User: An arginine on a loop of the Hydrogenophaga 2'-5' RNA ligase pairs with three acidic side chains of an 89-residue minibinder. How are changes to this binder judged?

Target: MGTRHDLYFMLHLPDAIAKAIVCHQRQLNASYRGPSKPMDPDRLHTTLVPLGSYEQRIPLEVLRVARKSGALLDEAPFRVCFDTLQSRGQQRELGTVELAGHGQGVQPLYRLRRQLVDALRQAGWPPECIRQSFYPHITLDYRHEPVGVRRIKPLTWEVTEVQLVDSHYGEGRHEVLARWPLQDRQPSLFD

Starting binder: MIKILKIKYLGKHYDEEGDYYEFEFEFINEKGEKKEVLVLIDEDDKGKYLDYTIKPSDDVTDDDMEALIKFLNKNPKIIKKIKKLIKEQ

The two are predicted to dock like this:
């Protein structure tokens, strides 16, 4: 018997950016005496597309379609900017604290996600299983008292690859199943 | 001062943090300006409360976001309308 597996397309953060986020996690807790469960640096990420939850193991056909979809990506690296620190919800006693972005700072993420959704459809993923909503964010802490909402000094980084990730539910572990580097657009041999 | 003009349900979704509902809100902010935002709504595990997260946008400031969240948390008529819209889907 295995555990529950949650499958995603996601972006793990570069080490330098993860270190900057660790500083935000520490600042968040500098005068705070309540519960806190900071996201481990190697798990810091932005989810692009949820691909379902599976008991015991992920079916091979699901993985095949997902890998085919990732292989269809045709996007150059781009920069993103996250500039808003907020709690997810304000009424729960303990919840998540996250970074989000807006406008042109995250517009390239919406474009990448749209390309992924198109690739999933082309590879045979059922259209009714693709959710339309997208909230680009990075979770900093899982169990924190609400901290409200505020703009912060922008956190900017370059997105250079997309990952297919098996999130082992209950173990707090990400298993990277595949990676696709984003490629600079170069003149093709057919120009 | 905040006035809700329109609420549109956009569907149920999920991420690693759990299930959420997404809505589009049109509202008048505290300065009298018409604004549009997307709002993520989570339910408490016990189903007692709706918890609001406003997606940042160029249209609203962090003051606008905070004020809207406070208004929504104080308005049980909006809570009832949101729950009705979710059930109709």
């Amino acid at each position: 018997m295995g555990t529950r597996h949650d499958l995603y397309f996601m972006l793990h953060l570069p080490d330098a950016i993860a270190k900057a986020i660790v500083c935000h996690q520490r600042q968040l807790n500098a005068s705070y005496r309540g519960p806190s469960k900071p996201m481990d640096p190697d798990r810091l990420h932005t989810t692009l597309v949820p691909l379902g939850s599976y008991e015991q193991r992920i079916p091979l056909e699901v993985l095949r379609v997902a890998r085919k979809s990732g292989a269809l990506l045709d996007e150059a690296p781009f920069r993103v900017c996250f500039d808003t620190l907020q709690s997810r919800g304000q009424q729960r006693e303990l919840g998540t604290v996250e970074l989000a972005g807006h406008g042109q700072g995250v517009q390239p993420l919406y474009r990448l996600r749209r390309q992924l959704v198109d690739a999933l459809r082309q590879a045979g993923w059922p259209p009714e299983c693709i959710r339309q909503s997208f909230y680009p964010h990075i979770t900093l802490d899982y169990r924190h008292e609400p901290v409200g909402v505020r703009r912060i000094k922008p956190l900017t980084w370059e997105v250079t690859e997309v990952q297919l990730v098996d999130s082992h539910y209950g173990e707090g572990r990400h298993e990277v199943l595949a990676r696709w580097p984003l490629q600079d657009r170069q003149p093709s041999l057919f120009d | 001062m905040i006035k809700i003009l329109k609420i549109k349900y956009l569907g149920k979704h999920y991420d690693e943090e759990g299930d959420y509902y997404e809505f589009e809100f049109e509202f008048i902010n505290e300065k009298g300006e018409k604004k549009e935002v997307l709002v993520l709504i989570d339910e408490d595990d016990k189903g007692k409360y709706l918890d609001y997260t406003i997606k940042p946008s160029d249209d609203v400031t962090d003051d606008d976001m905070e004020a809207l969240i406070k208004f929504l948390n104080k308005n049980p008529k909006i809570i009832k309308k949101i729950k009705k819209l979710i059930k109709e889907q």

Expert: Structures and outcomes alike are computed, with nothing measured in a lab. Each mutant carries changes to the binder and is compared with the parent, the best design so far.

User: Glu22 hydrogen-bonds to target Ser133, Ile69 rests on target Gln90, and the binder's Gln89 has no lasting contact. Does E22D/I69K/Q89N outperform the parent?

Expert: No, it is predicted to underperform badly, with no reliable docking. The three changes cannot be separated here.

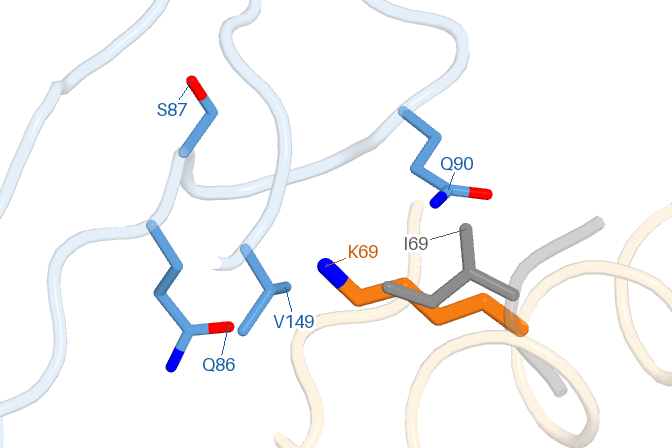
I69K is shown near target Gln86, Gln90 and Val149, with the old side chain gray, the new one orange and the target blue. Dashes in these pictures mark polar contacts in a single prediction; the discussion ignores those that don't recur across predictions.

User: Asp51 pairs with target Arg92 and hydrogen-bonds to that loop's backbone, while Ile69 touches its Gln90. How would you classify D51L/I69V?

Expert: Strongly affinity-reducing, as modelled, and no convincing pose emerges. Leucine cannot make aspartate's polar bonds, a plausible cause, though valine may contribute.

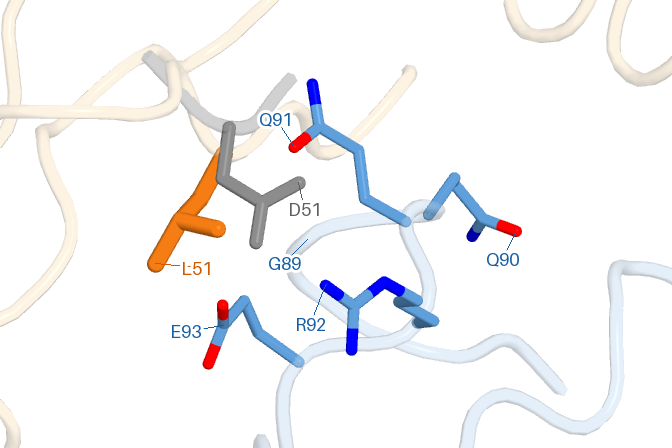
D51L is shown beside target Gly89 through Glu93.

User: His13 lies against target Gln132 and Ser133, hydrogen-bonding to the latter's backbone. True or false: H13L weakens binding.

Expert: True, predicted binding becomes much weaker. The binder's placement turns uncertain, perhaps because that hydrogen bond is lost without compensation.

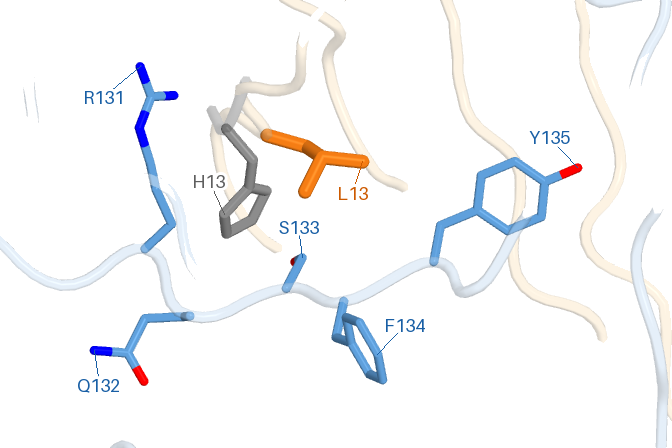
H13L is shown with target Arg131 through Tyr135.

User: His13 has those same contacts, Tyr52 grazes target Gly89 through Gln91, and Glu66 grazes target Val149. Is H13L/Y52F/E66N a help, a hindrance or neither?

Expert: A predicted help, and it becomes the parent. Leu13 packs along target Ser133, Phe134 and Tyr135, Phe52 remains peripheral, and Asn66 touches target Val149 and hydrogen-bonds to its backbone. Since H13L alone does poorly, one or both companions make the difference, possibly through Asn66's new anchor.

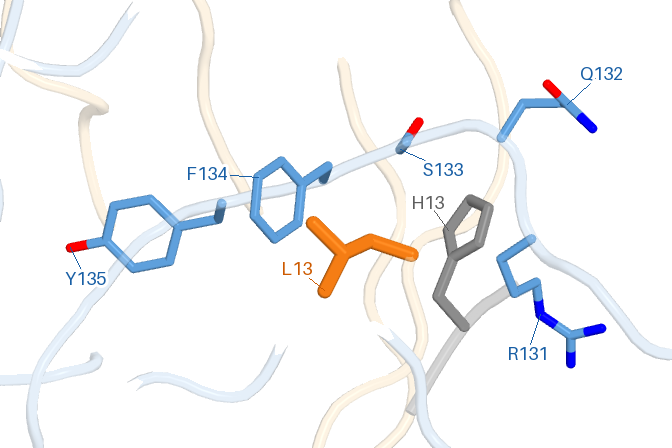
H13L is shown alongside target Ser133, Phe134 and Tyr135.

User: Glu22 still hydrogen-bonds to target Ser133. Does E22K outperform this parent?

Expert: No, computed binding is far poorer, without a dependable pose. Lysine cannot accept a hydrogen bond, and its charge probably suits this arginine-rich site badly.

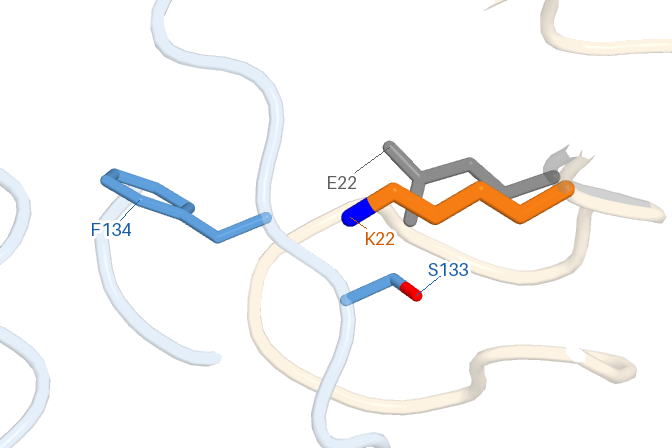
E22K is overlaid on the parent's pose near target Ser133 and Phe134.

User: Asp42 forms a salt bridge with target Arg92, and Asp58 hydrogen-bonds to target His102. How does D42N/D58E classify?

Expert: Affinity-reducing, by prediction. Asn42 keeps only a hydrogen bond to Arg92, while Glu58 lies against His102 and reaches target Gln104. Losing the charge pair may outweigh that reach, but neither change is isolated.

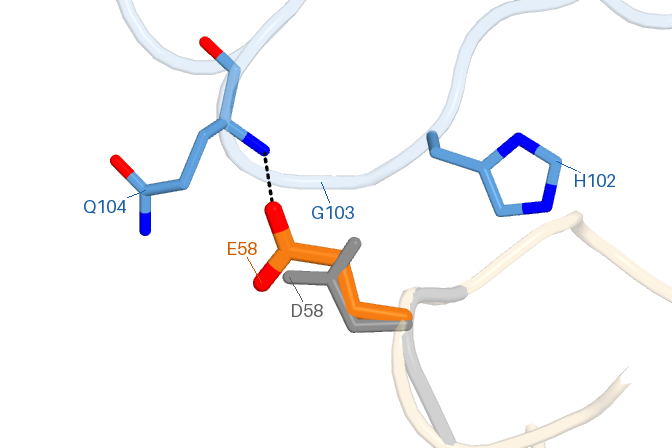
D58E is shown with target His102, Gly103 and Gln104.

User: Glu17 pairs with target Arg88, touches Thr96, and hydrogen-bonds to His137 and Thr139. True or false: E17H weakens binding.

Expert: False, it is expected to bind more strongly and is carried forward. His17 packs against target Arg88, Thr96 and Thr139, keeping the Thr139 hydrogen bond. Binder Glu16 now bonds to target His137 instead of His45, and binder Lys12 gains a backbone bond to target Ser133. The ring's fit and these adjustments apparently outweigh the lost salt bridge.

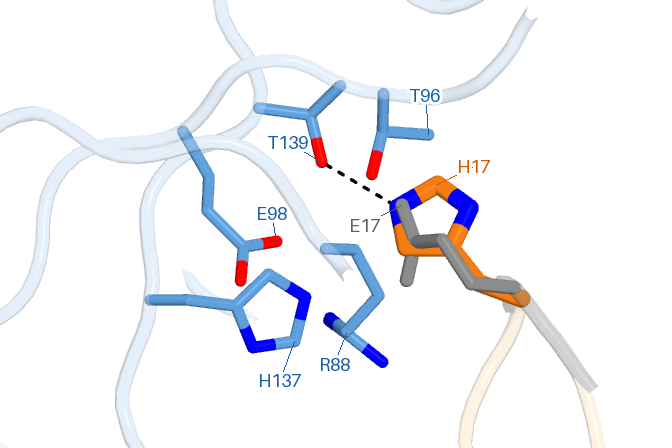
E17H is shown among target Arg88, Thr96, His137 and Thr139.

User: Ile69, on the binder's helix, rests on target Gln90. What is your verdict on I69F?

Expert: A large hindrance to predicted binding. Phe69 still meets Gln90, but binder His17 loses its packing against target Thr96 and Thr139. The bulkier ring may shift the binder, though local contacts do not explain the drop.

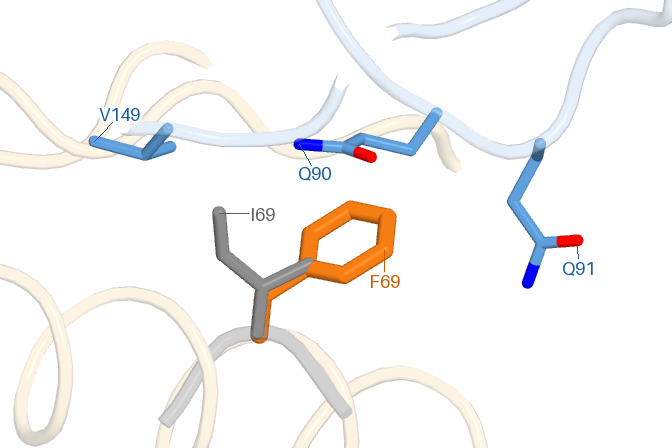
I69F is shown near target Gln90, Gln91 and Val149.

User: Tyr49, in a loop, leans on target Gln91. Does Y49D outperform the parent?

Expert: No, they are predicted to perform alike, so the parent stays. Asp49 makes no persistent contact and two backbone bonds disappear elsewhere, while binder Asp45 gains contacts with target Arg92 and Glu93, possibly compensating.

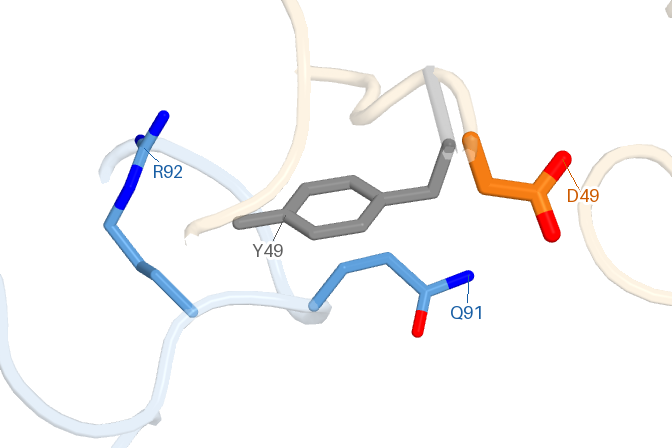
Y49D is shown with target Gln91 and Arg92.

User: How would you classify Y49M, which replaces the same ring against target Gln91?

Expert: Neutral for modelled affinity, and it is not kept. Met49 preserves the Gln91 contact. Together, these two mutants suggest that the tyrosine contributes little.

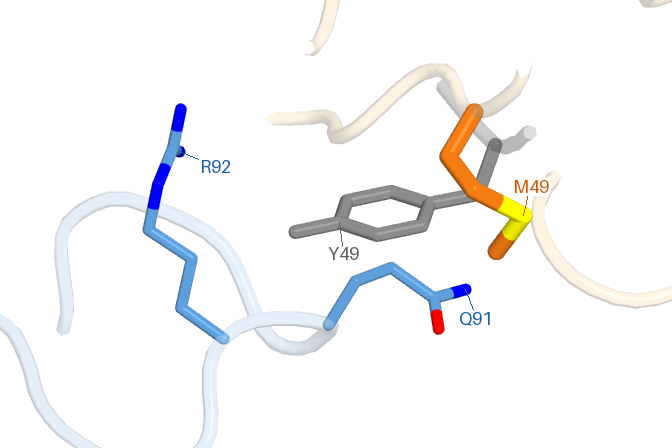
Y49M is shown beside target Gln91 and Arg92.

User: Leu13 lies along target Ser133 through Tyr135, and Ser57's backbone bonds to target Arg151. True or false: L13W/S57T weakens binding.

Expert: True, predicted binding falls sharply. Trp13 leaves Tyr135 and reaches target Pro50, Arg113 and Arg131. Thr57 loses the Arg151 bond, and binder Lys12 its backbone bond to Ser133. Both bonds also vanish harmlessly with Y49D, so tryptophan's bulk is the likelier, though unproven, cause.

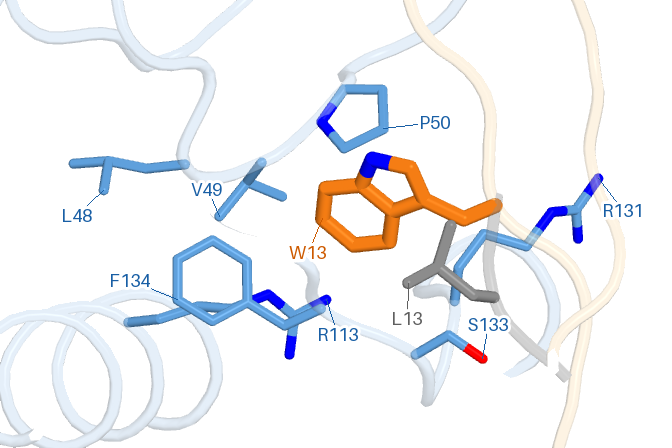
L13W is shown among target Pro50, Arg113, Arg131 and Phe134.

User: Leu13 and Lys55 both touch target Tyr135. Lys55 also hydrogen-bonds to target Tyr110 and Phe134, and Asn66 to target Val149. Does L13H/K55L/N66W help, hinder or neither?

Expert: It hinders greatly in the prediction, leaving no trustworthy pose. Histidine at 13 docks in the starting design, so lost hydrogen bonds at 55 and 66 seem more suspect.

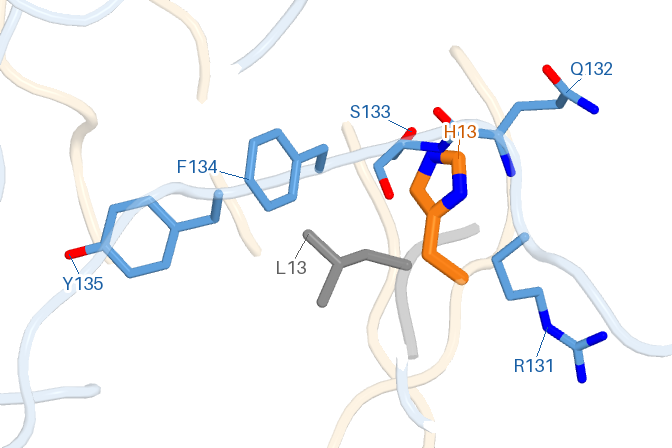
L13H is overlaid on the parent's pose beside target Arg131 through Tyr135.

User: Leu10 has no regular target contact, and Lys12 bonds backbone to backbone with target Ser133. Does L10I/K12E outperform the parent?

Expert: Yes, it is predicted to, and it becomes the parent. Glu12 forms a salt bridge with target Arg131 and extends the backbone pairing to Gln132, while Ile10 only brushes that segment. Charge complementarity probably secures the binder's first strand, although neither change is tested alone.

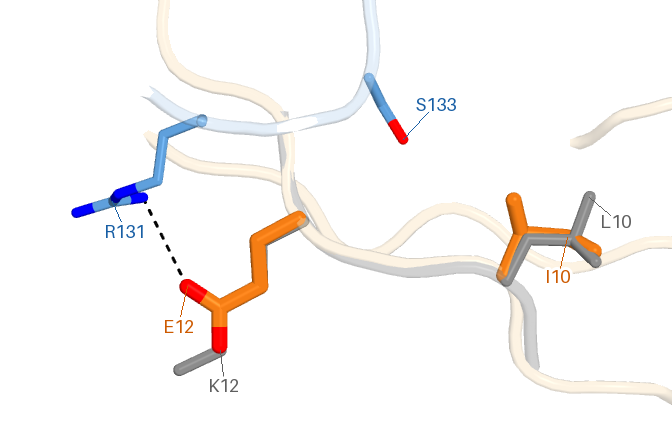
L10I/K12E is shown with target Arg131 and Ser133.

User: Glu16 touches target Tyr8 and hydrogen-bonds to target Thr47 and His137. Tyr49 meets target Gln91, and Asp51 grips that loop's backbone and Arg92. How does E16S/Y49E/D51Y classify?

Expert: Affinity-reducing, as computed. Ser16 scarcely reaches Tyr8, Glu49 has no stable partner, and Tyr51 lies on target Gln91 and Arg92 without the polar bonds. Position 49 tolerates other changes, so the losses at 16 and 51 probably matter more.

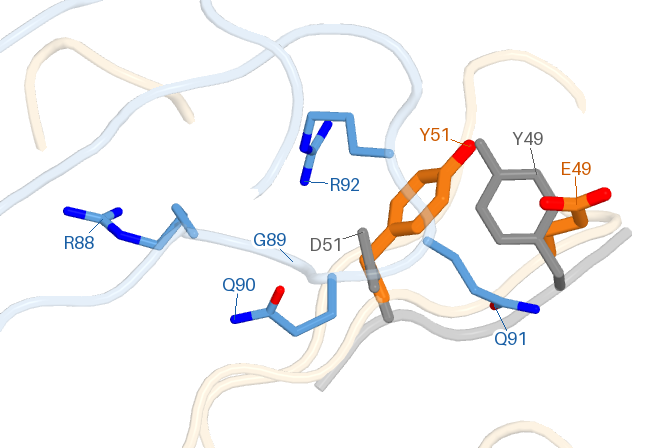
Y49E/D51Y is shown along target Arg88 through Arg92.

User: Glu22, Asn66 and Asn73 hydrogen-bond to target Ser133, Val149 and Gln91, respectively. True or false: E22R/N66D/N73D weakens binding.

Expert: True, expected binding is far weaker, with no settled placement. A positive charge at 22 echoes E22K, though replacing two amides with acids may also hurt.

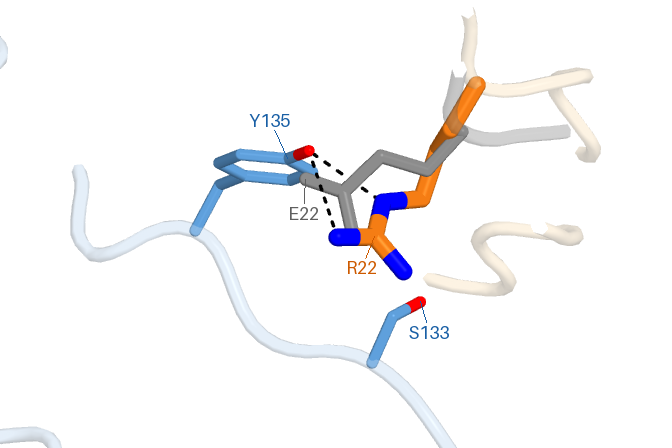
E22R is shown near target Ser133 and Tyr135.

User: Which design is best overall?

Expert: The one carrying L10I/K12E/H13L/E17H/Y52F/E66N, predicted to bind far better than the start, with a confidently modelled interface.

Its sequence: MIKILKIKYIGELYDEHGDYYEFEFEFINEKGEKKEVLVLIDEDDKGKYLDFTIKPSDDVTDDDMNALIKFLNKNPKIIKKIKKLIKEQ

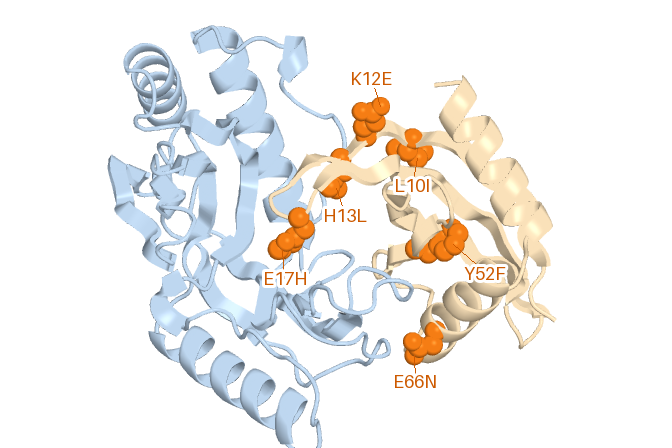
The final complex is shown with the target pale blue, the binder pale orange and side chains that differ from the start as orange spheres.

User: What does this target want from a binder?

Expert: The predictions favor acids facing its arginines: binder Glu12 and Asp19 at target Arg131, Asp15 at target Arg88, and Asp42 and Asp51 at target Arg92. Position 17 is an exception, where histidine's packing is preferred to glutamate's charge. They also favor hydrogen-bonding side chains: Glu16 at target Thr47 and His137, Glu22 at target Ser133, Lys55 at target Tyr110 and Phe134, and Asn66 at target Val149. Medium-sized hydrophobic residues supply packing, with Ile69 on target Gln90 and Leu13 along target Ser133 through Tyr135, though that leucine is favored only alongside Y52F/E66N. Position 49 is forgiving.

The clearest things to avoid are lysine at 22 and phenylalanine at 69. Less certainly, because the changes come in combination, the predictions disfavor tryptophan at 13 and giving up the polar interactions at 16, 42, 51, 55 and 66.